The target was the catalytic subunit of molybdopterin synthase from Chlorobiaceae, an enzyme that helps build the molybdenum cofactor. The site combined a helix, a neighbouring strand and a loop, and the binder was an antibody Fv.

Target sequence: MISAHITIDRIDSWEFDMAASGSLGAELRFNGIVRDMEAGNRIGALHYEHYEGMAEQELRRIAGMAVERFSLEALHCVHRVGSIPVGESAVVVLVRSKHRGESLQALAWFMDELKQVVPIWKVGSSPA

Starting design: VH: QITLKESGPTLVKPTQTLTLTCTFSGFELVNIDDGISWIRQPPGKALEWLASINGFDLEFYNPSLKSRLTVTKDTSKNQVVLTMTNMDPVDTATYYCARSDDDVLLYWGQGTLVTVSS VL: DIQMTQSPSSLSTSVGDRVTITCRASQDIFAKVAWYQQKPGKAPKLLIYDARSLASGVASRFSGSGSGTDFTFTISSLQPEDVATYFCQQYRKRPYTFGQGTKLEIK

Folding the sequences together gives this model.
């Protein structure tokens, strides 16, 4: 089970549509939160752009790869674009598996793949 | 204050294994988004990324050199170690370690010149 | 691998002049480019990241622009201390790669 979304809206409390399952032993939720420092500069917000269409397609593709590679029950992801204030989430990932090892490994792999292949990038920042 | 310093031999013979140590201070290498990268620069030539290791022990290698490179870390000593096998005179370069923040190389060591010759 | 082609290879201008250096990526790197200054015998110093963002403590006469495959680094008014070699670097995709460098000199 996979899903991928891109939005300008706040995602901190994003709820993924998920079926109940008795076989799940682990669920991991990751929030990538905007911090107040970037390259030594104090900032108040980060600005993200994306390649519309392609970004969501690539995000969905690597979610599918993670499910197969790590035998996950599910991986769901939402990435925020536009202006994201410090303290708010830029990305939320939810991973489900039988055992915690798969979810932990899959999250690390997925976040690296996201950085390597998904066309979502920072274009600047606003001051604090 | 963040600092990095490269240490190791300055002269090696062809076919020998080079071992370089990056000793760092002012930060902990504990998260997936921070890494230590090894970069070299042959005299008068472009920089070449060699390898990286992050706080989760994920290792990344330049594919052209992958068979010759190993990067490891010892968090108790704040050190990252690069090993490069089968050195050749073309590997003569200044070797840098650098701390990346989200893949941007923000803090660099001073570099160490390694000469490979008979 | 993504190749970074930098132009010109060397440049000689006068104090106060506007300096422009370009870098072309062999494929789309979005805005994932950094610019470094390297003085003789020294490590590179980060000036610009994410194509246009100025690193902390870097003078405002330095700037960057571009997206996709074509990027420009600019010094608005050349100062004597800006004599150095300048490199672009992509971090869109491993292996991370550098331009060949531009050696900047003052006439």
């Amino acid at each position: 089970m996979i899903s991928a979304h891109i939005t300008i809206d706040r995602i901190d409390s994003w709820e993924f549509d998920m079926a109940a399952s008795g076989s799940l032993g682990a669920e991991l939720r990751f929030n990538g939160i905007v911090r107040d420092m970037e390259a030594g500069n104090r900032i108040g917000a980060l600005h993200y752009e994306h390649y519309e269409g392609m970004a969501e397609q690539e995000l969905r593709r690597i979610a599918g790869m993670a499910v197969e590679r790590f035998s996950l029950e599910a991986l769901h992801c939402v990435h925020r674009v536009g202006s994201i204030p410090v303290g708010e989430s830029a990305v939320v990932v939810l991973v489900r598996s039988k055992h915690r090892g798969e979810s932990l490994q899959a999250l690390a792999w997925f976040m690296d793949e996201l950085k390597q292949v998904v066309p979502i990038w920072k274009v600047g920042s606003s001051p604090a | 204050q963040i600092t990095l310093k490269e240490s190791g031999p300055t002269l090696v013979k062809p076919t020998q294994t080079l071992t370089l140590t990056c000793t760092f201070s002012g930060f902990e290498l504990v998260n997936i988004d921070d890494g230590i990268s090894w970069i070299r620069q042959p005299p008068g030539k472009a920089l070449e990324w060699l390898a990286s290791i992050n706080g989760f022990d994920l290792e990344f290698y330049n594919p052209s050199l992958k068979s010759r490179l190993t990067v490891t870390k010892d968090t108790s000593k704040n050190q990252v170690v690069l090993t490069m096998t089968n050195m050749d005179p073309v590997d003569t370069a200044t070797y840098y370690c650098a701390r990346s923040d989200d893949d941007v190389l923000l803090y660099w060591g001073q570099g160490t010149l390694v000469t490979v010759s008979s | 691998d993504i190749q970074m082609t930098q132009s010109p290879s060397s440049l000689s201008t006068s104090v106060g002049d506007r300096v422009t250096i370009t870098c072309r990526a062999s494929q789309d790197i979005f805005a994932k480019v950094a610019w470094y200054q390297q003085k003789p015998g020294k490590a590179p110093k980060l000036l610009i990241y994410d194509a246009r963002s100025l690193a902390s403590g870097v003078a405002s006469r330095f700037s960057g622009s571009g997206s996709g495959t074509d990027f420009t680094f600019t010094i608005s008014s050349l100062q004597p201390e800006d004599v150095a070699t300048y490199f672009c670097q992509q971090y869109r995709k491993r292996p991370y790669t550098f331009g060949q460098g531009t050696k900047l000199e003052i006439k």

Residues are numbered sequentially along each chain, not by an antibody convention. The target's helix presented Ala108, Met111, Asp112, Lys115 and Gln116, its strand Trp121, Lys122 and Val123, and its loop Arg35 and Glu38 to Asn41. All structures were modelled, and their effects on binding are estimates that no experiment has checked. Each variant was compared with its parent, the best design up to that point.

The first variant had glycine in place of heavy Asp103, a CDR-H3 residue that formed a salt bridge with target Lys115. The predicted effect was neutral, and the starting design remained the parent. Glycine made no steady contact. Heavy Asp102 also lost its salt bridges to target Lys115 and Lys122, and light Tyr96 lost its hydrogen bond to target Gln116. The contacts do not explain why these losses were tolerated.

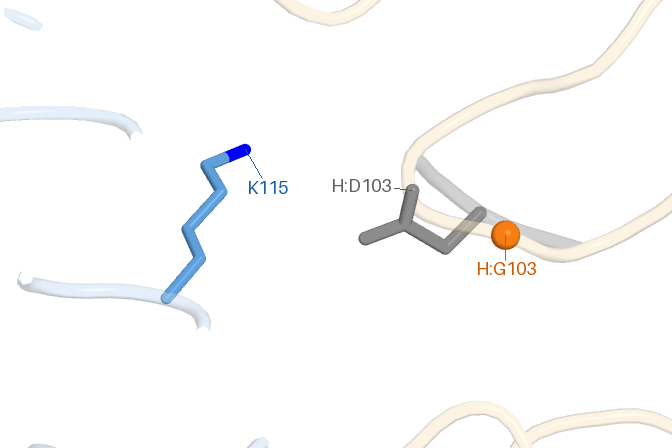
Glycine (orange) in place of heavy Asp103 (gray), with target Lys115 (blue). Only one of the repeated predictions is pictured each time, with dashes for its possible hydrogen bonds; the text follows the consensus of the predictions, so the two can differ.

Next came phenylalanine in place of light Tyr96, which hydrogen-bonded from CDR-L3 to target Gln116. This had a negative predicted effect. Lacking the hydroxyl, the ring only grazed Gln116. The missing bond is a plausible cause, although the previous variant had lost it without an overall penalty.

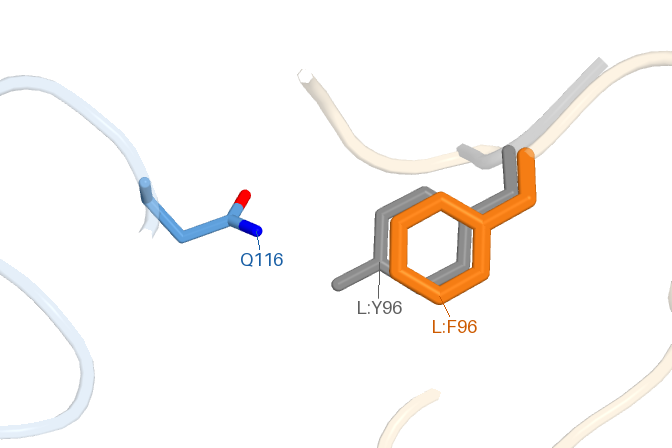
Phenylalanine in place of light Tyr96, with target Gln116.

In CDR-L1, arginine was tried in place of light Ala31, which only brushed target Trp121 and Lys122. The predicted effect was strongly negative, and the complex could not be modelled reliably. A long, positively charged side chain may have been a poor match for a spot beside a lysine and a largely nonpolar ring.

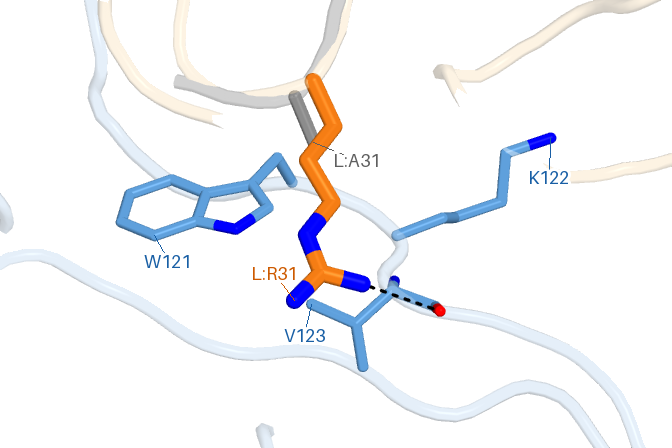
Arginine in place of light Ala31, with target Trp121, Lys122 and Val123.

Another variant put asparagine in place of both heavy Leu58 and light Arg52. The leucine, in CDR-H2, had just reached target Ala108, while the arginine, in CDR-L2, had hydrogen-bonded to the backbone of target Val123. Together the changes had a negative predicted effect. Heavy Asn58 held no steady contact, and light Asn52 scarcely met Val123. Asparagine was probably too short to keep the backbone bond, but either change could have contributed.

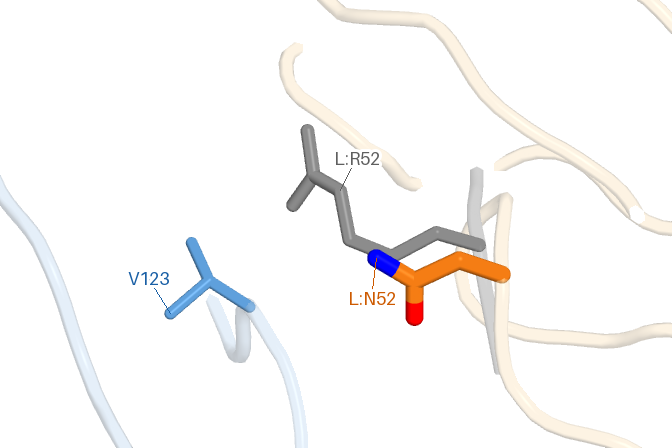
Asparagine in place of light Arg52, with target Val123.

Lysine was then put in place of light Arg94. This CDR-L3 arginine formed a salt bridge with target Asp112, lay against target Gln116 and bonded to that glutamine through its own backbone. Although the charge was conserved, the predicted effect was strongly negative, with no dependable binding arrangement. Charge alone therefore seemed insufficient. Arginine reaches farther than lysine, and its flat guanidinium group can meet both oxygens of a carboxylate.

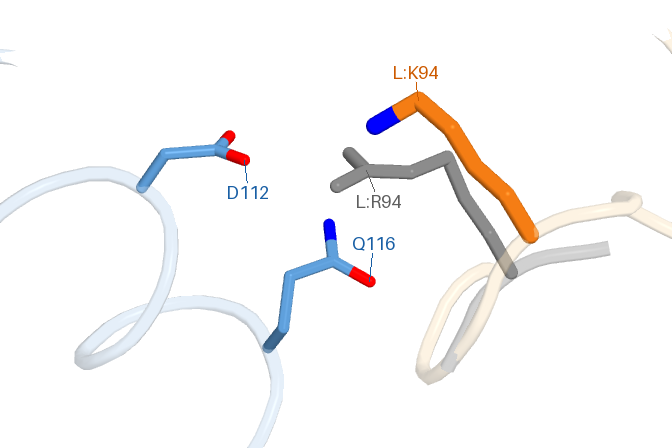
Lysine in place of light Arg94, with target Asp112 and Gln116.

Valine in place of heavy Asp101 was paired with arginine in place of light Leu54. The CDR-H3 aspartate had grazed target Ala39, and the backbone of the CDR-L2 leucine had hydrogen-bonded to target Asn41. For this pair the predicted effect was negative. Valine had no lasting contact, while arginine kept the backbone bond, which needs no particular side chain. These small differences do not show which change was costly.

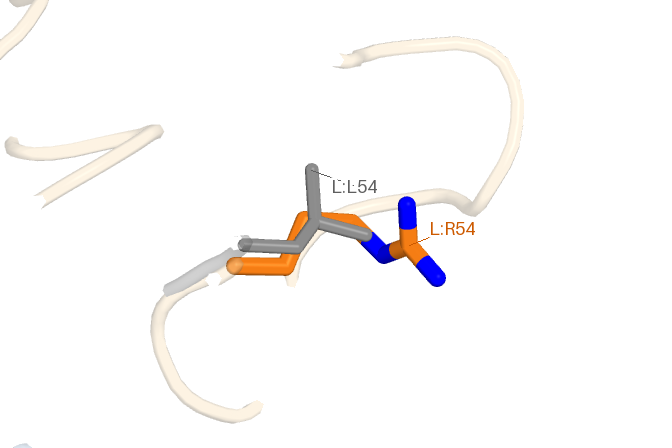
Arginine in place of light Leu54, with no target residue near enough to be drawn.

The following variant carried glycine in place of light Ala31 and tyrosine in place of light Arg52. Both old residues faced the target strand, the alanine skimming Trp121 and Lys122 and the arginine bonding to the Val123 backbone. The predicted effect was negative by a wide margin, and the model was too uncertain to assign contacts. Glycine may have loosened CDR-L1, or tyrosine may have failed to replace the arginine's bond.

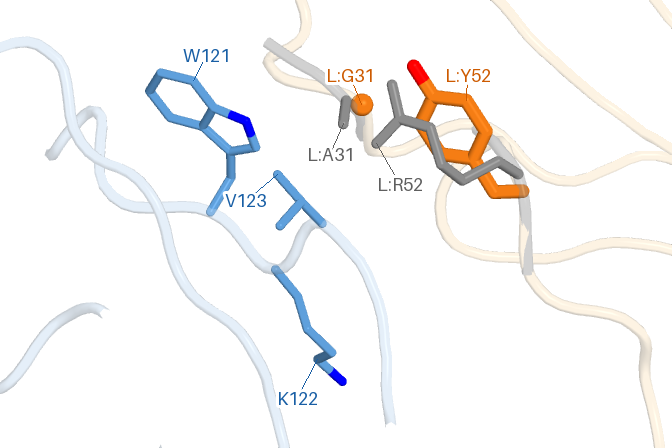
Tyrosine in place of light Arg52 and glycine in place of light Ala31, with target Trp121, Lys122 and Val123.

Methionine was also tried in place of light Ala31, whose methyl group hardly reached target Trp121 and Lys122. The predicted effect was positive, and this variant became the parent. Methionine settled against target Trp121 and Val123. Alternate side chains on a strand point the same way, so these two offered a shared nonpolar surface. Methionine apparently had the reach to cover it without the charge that arginine had brought.

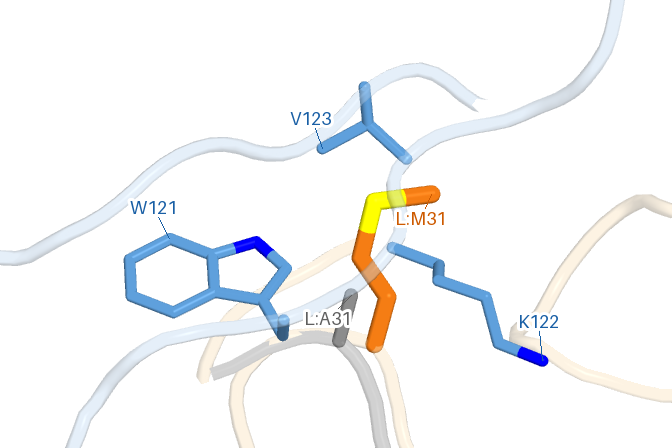
Methionine in place of light Ala31, with target Trp121, Lys122 and Val123.

On this parent, phenylalanine went in place of light Arg52, the hydrogen-bond partner of the target's Val123 backbone. A strongly negative predicted effect followed, and the binder could not be placed with confidence. Phenylalanine has no side-chain donor. Together with the asparagine and tyrosine variants, which each included a second change, this suggested a need for a long, flexible donor, and perhaps for its positive charge.

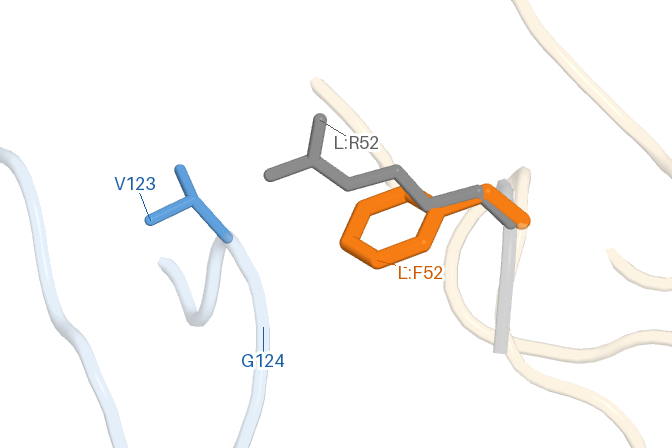
Phenylalanine in place of light Arg52, with target Val123 and Gly124.

In CDR-H2, tryptophan was put in place of heavy Phe56, which made only glancing contact with target Ala108. Here the predicted effect was positive, and the change was carried forward with light Met31. Tryptophan rested more fully on Ala108. An alanine leaves room on the face of a helix, and the larger indole ring probably filled that room better.

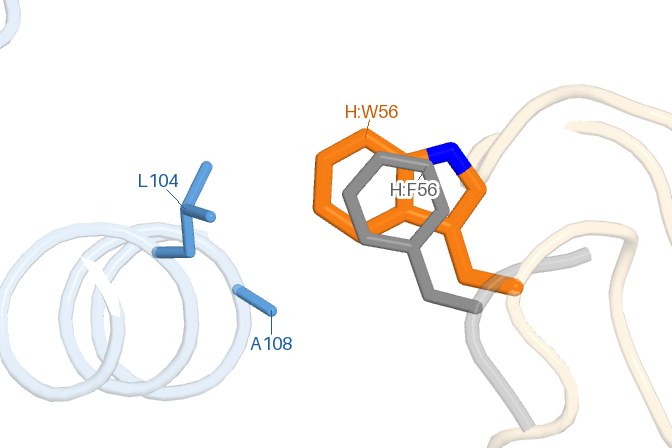
Tryptophan in place of heavy Phe56, with target Leu104 and Ala108.

The next variant had valine in place of light Met31, which lay across target Trp121 and Val123. Its predicted effect was strongly negative, so methionine stayed. Valine kept the contact with Trp121 but not with Val123, and light Asp50 no longer packed against target Lys122. Being nonpolar was evidently not enough, since a short side chain branched near the backbone seemed unable to span the patch.

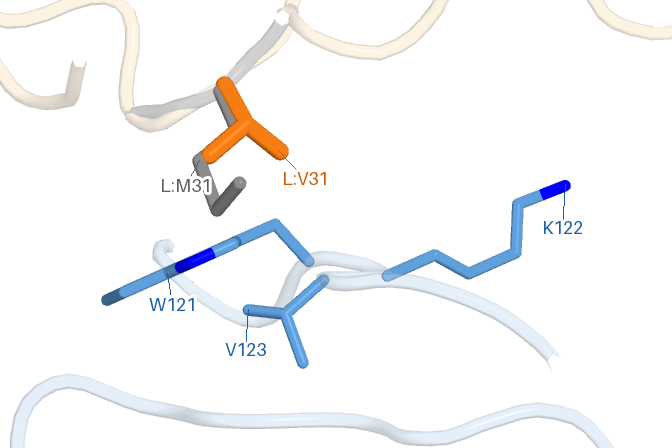
Valine in place of light Met31, with target Trp121, Lys122 and Val123.

Proline in place of light Leu54 came with glycine in place of light Arg94. The leucine's backbone had bonded to target Asn41, and the arginine had engaged target Asp112 and Gln116. The predicted effect was large and negative, leaving no trustworthy model of the complex. Proline restricts the backbone and lacks an amide hydrogen, while glycine cannot supply the salt bridge. Either could have mattered, though the lysine variant had already shown light position 94 to be sensitive.

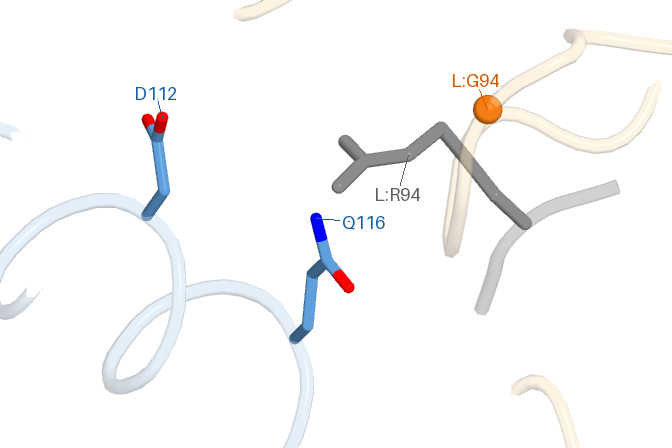
Glycine in place of light Arg94, with target Asp112 and Gln116.

Another variant combined phenylalanine in place of heavy Ile32 with glycine in place of heavy Asp103. In the parent, the CDR-H1 isoleucine only brushed target Ala108, and the aspartate paired with target Lys115. The predicted effect was strongly positive, and both changes passed into the new parent. Heavy Phe32 lay against target Met111 and Asp112, while the glycine made no steady contact. Heavy Trp56 gained contacts with target Phe30 and Met111, and heavy Asn31 with target Arg35. Salt bridges from heavy Asp101 to target Arg35 and from heavy Asp102 to target Lys122 disappeared, as did the bond from light Tyr96 to target Gln116.

Broader nonpolar packing along the helix probably outweighed these polar losses. The glycine alone had been neutral in the starting design, which points toward the phenylalanine. However, that change was never tried alone, and a more flexible CDR-H3 may have helped it fit.

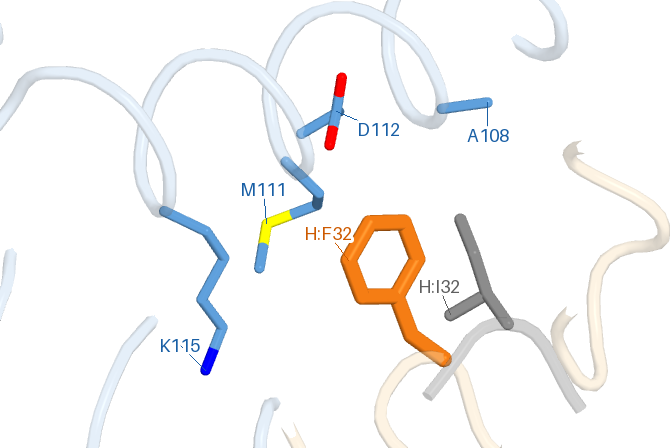
Phenylalanine in place of heavy Ile32, with target Ala108, Met111, Asp112 and Lys115.

At the target's loop, aspartate in place of heavy Leu106 was tried with arginine in place of light Ser56. The CDR-H3 leucine had rested on target Ala39. The CDR-L2 serine had shared a backbone-to-backbone bond with Ala39, and had both touched and hydrogen-bonded to target Gly40. The predicted effect was about neutral, and the parent was kept. Aspartate only grazed Ala39. Arginine retained the Ala39 bond and the Gly40 packing, but exchanged the Gly40 bond for one from its backbone to target Asn41. Heavy Arg99 also no longer sat close to the like-charged target Arg35, so gains and losses may have cancelled.

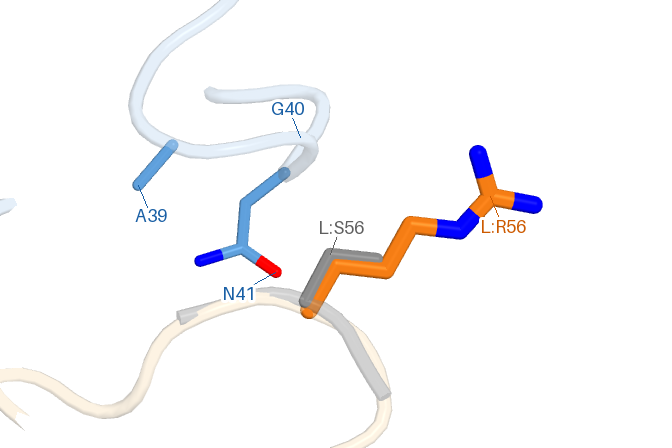
Arginine in place of light Ser56, with target Ala39, Gly40 and Asn41.

The best design overall carried light Met31 with heavy Phe32, Trp56 and Gly103. Relative to the start, their combined predicted effect was strongly positive, and the interface was modelled with confidence.

Final design: VH: QITLKESGPTLVKPTQTLTLTCTFSGFELVNFDDGISWIRQPPGKALEWLASINGWDLEFYNPSLKSRLTVTKDTSKNQVVLTMTNMDPVDTATYYCARSDDGVLLYWGQGTLVTVSS VL: DIQMTQSPSSLSTSVGDRVTITCRASQDIFMKVAWYQQKPGKAPKLLIYDARSLASGVASRFSGSGSGTDFTFTISSLQPEDVATYFCQQYRKRPYTFGQGTKLEIK

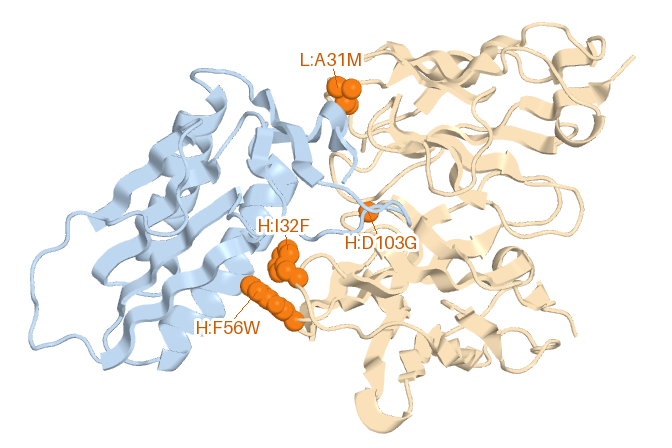
The whole final complex, with the target in pale blue, the binder in pale orange and the side chains that differ from the start as orange spheres.

Against this target, the predictions favored large aromatics at heavy positions 32 and 56, covering the helix around Ala108 and Met111, and a long, flexible, nonpolar side chain at light position 31, spanning target Trp121 and Val123. They favored keeping arginine at light position 52 for the target's Val123 backbone, and at light position 94 for its Asp112 and Gln116. Acidic partners for the target's basic residues completed the modelled interface: heavy Asp33 and Asp102 for Lys115, heavy Asp34 for Arg35, and light Asp50 for Lys122. Heavy Asp103 appeared dispensable. The predictions argued against a positive charge or a short branched side chain at light position 31, against phenylalanine at light position 96, and against replacing light Arg52 or Arg94, the latter even with lysine.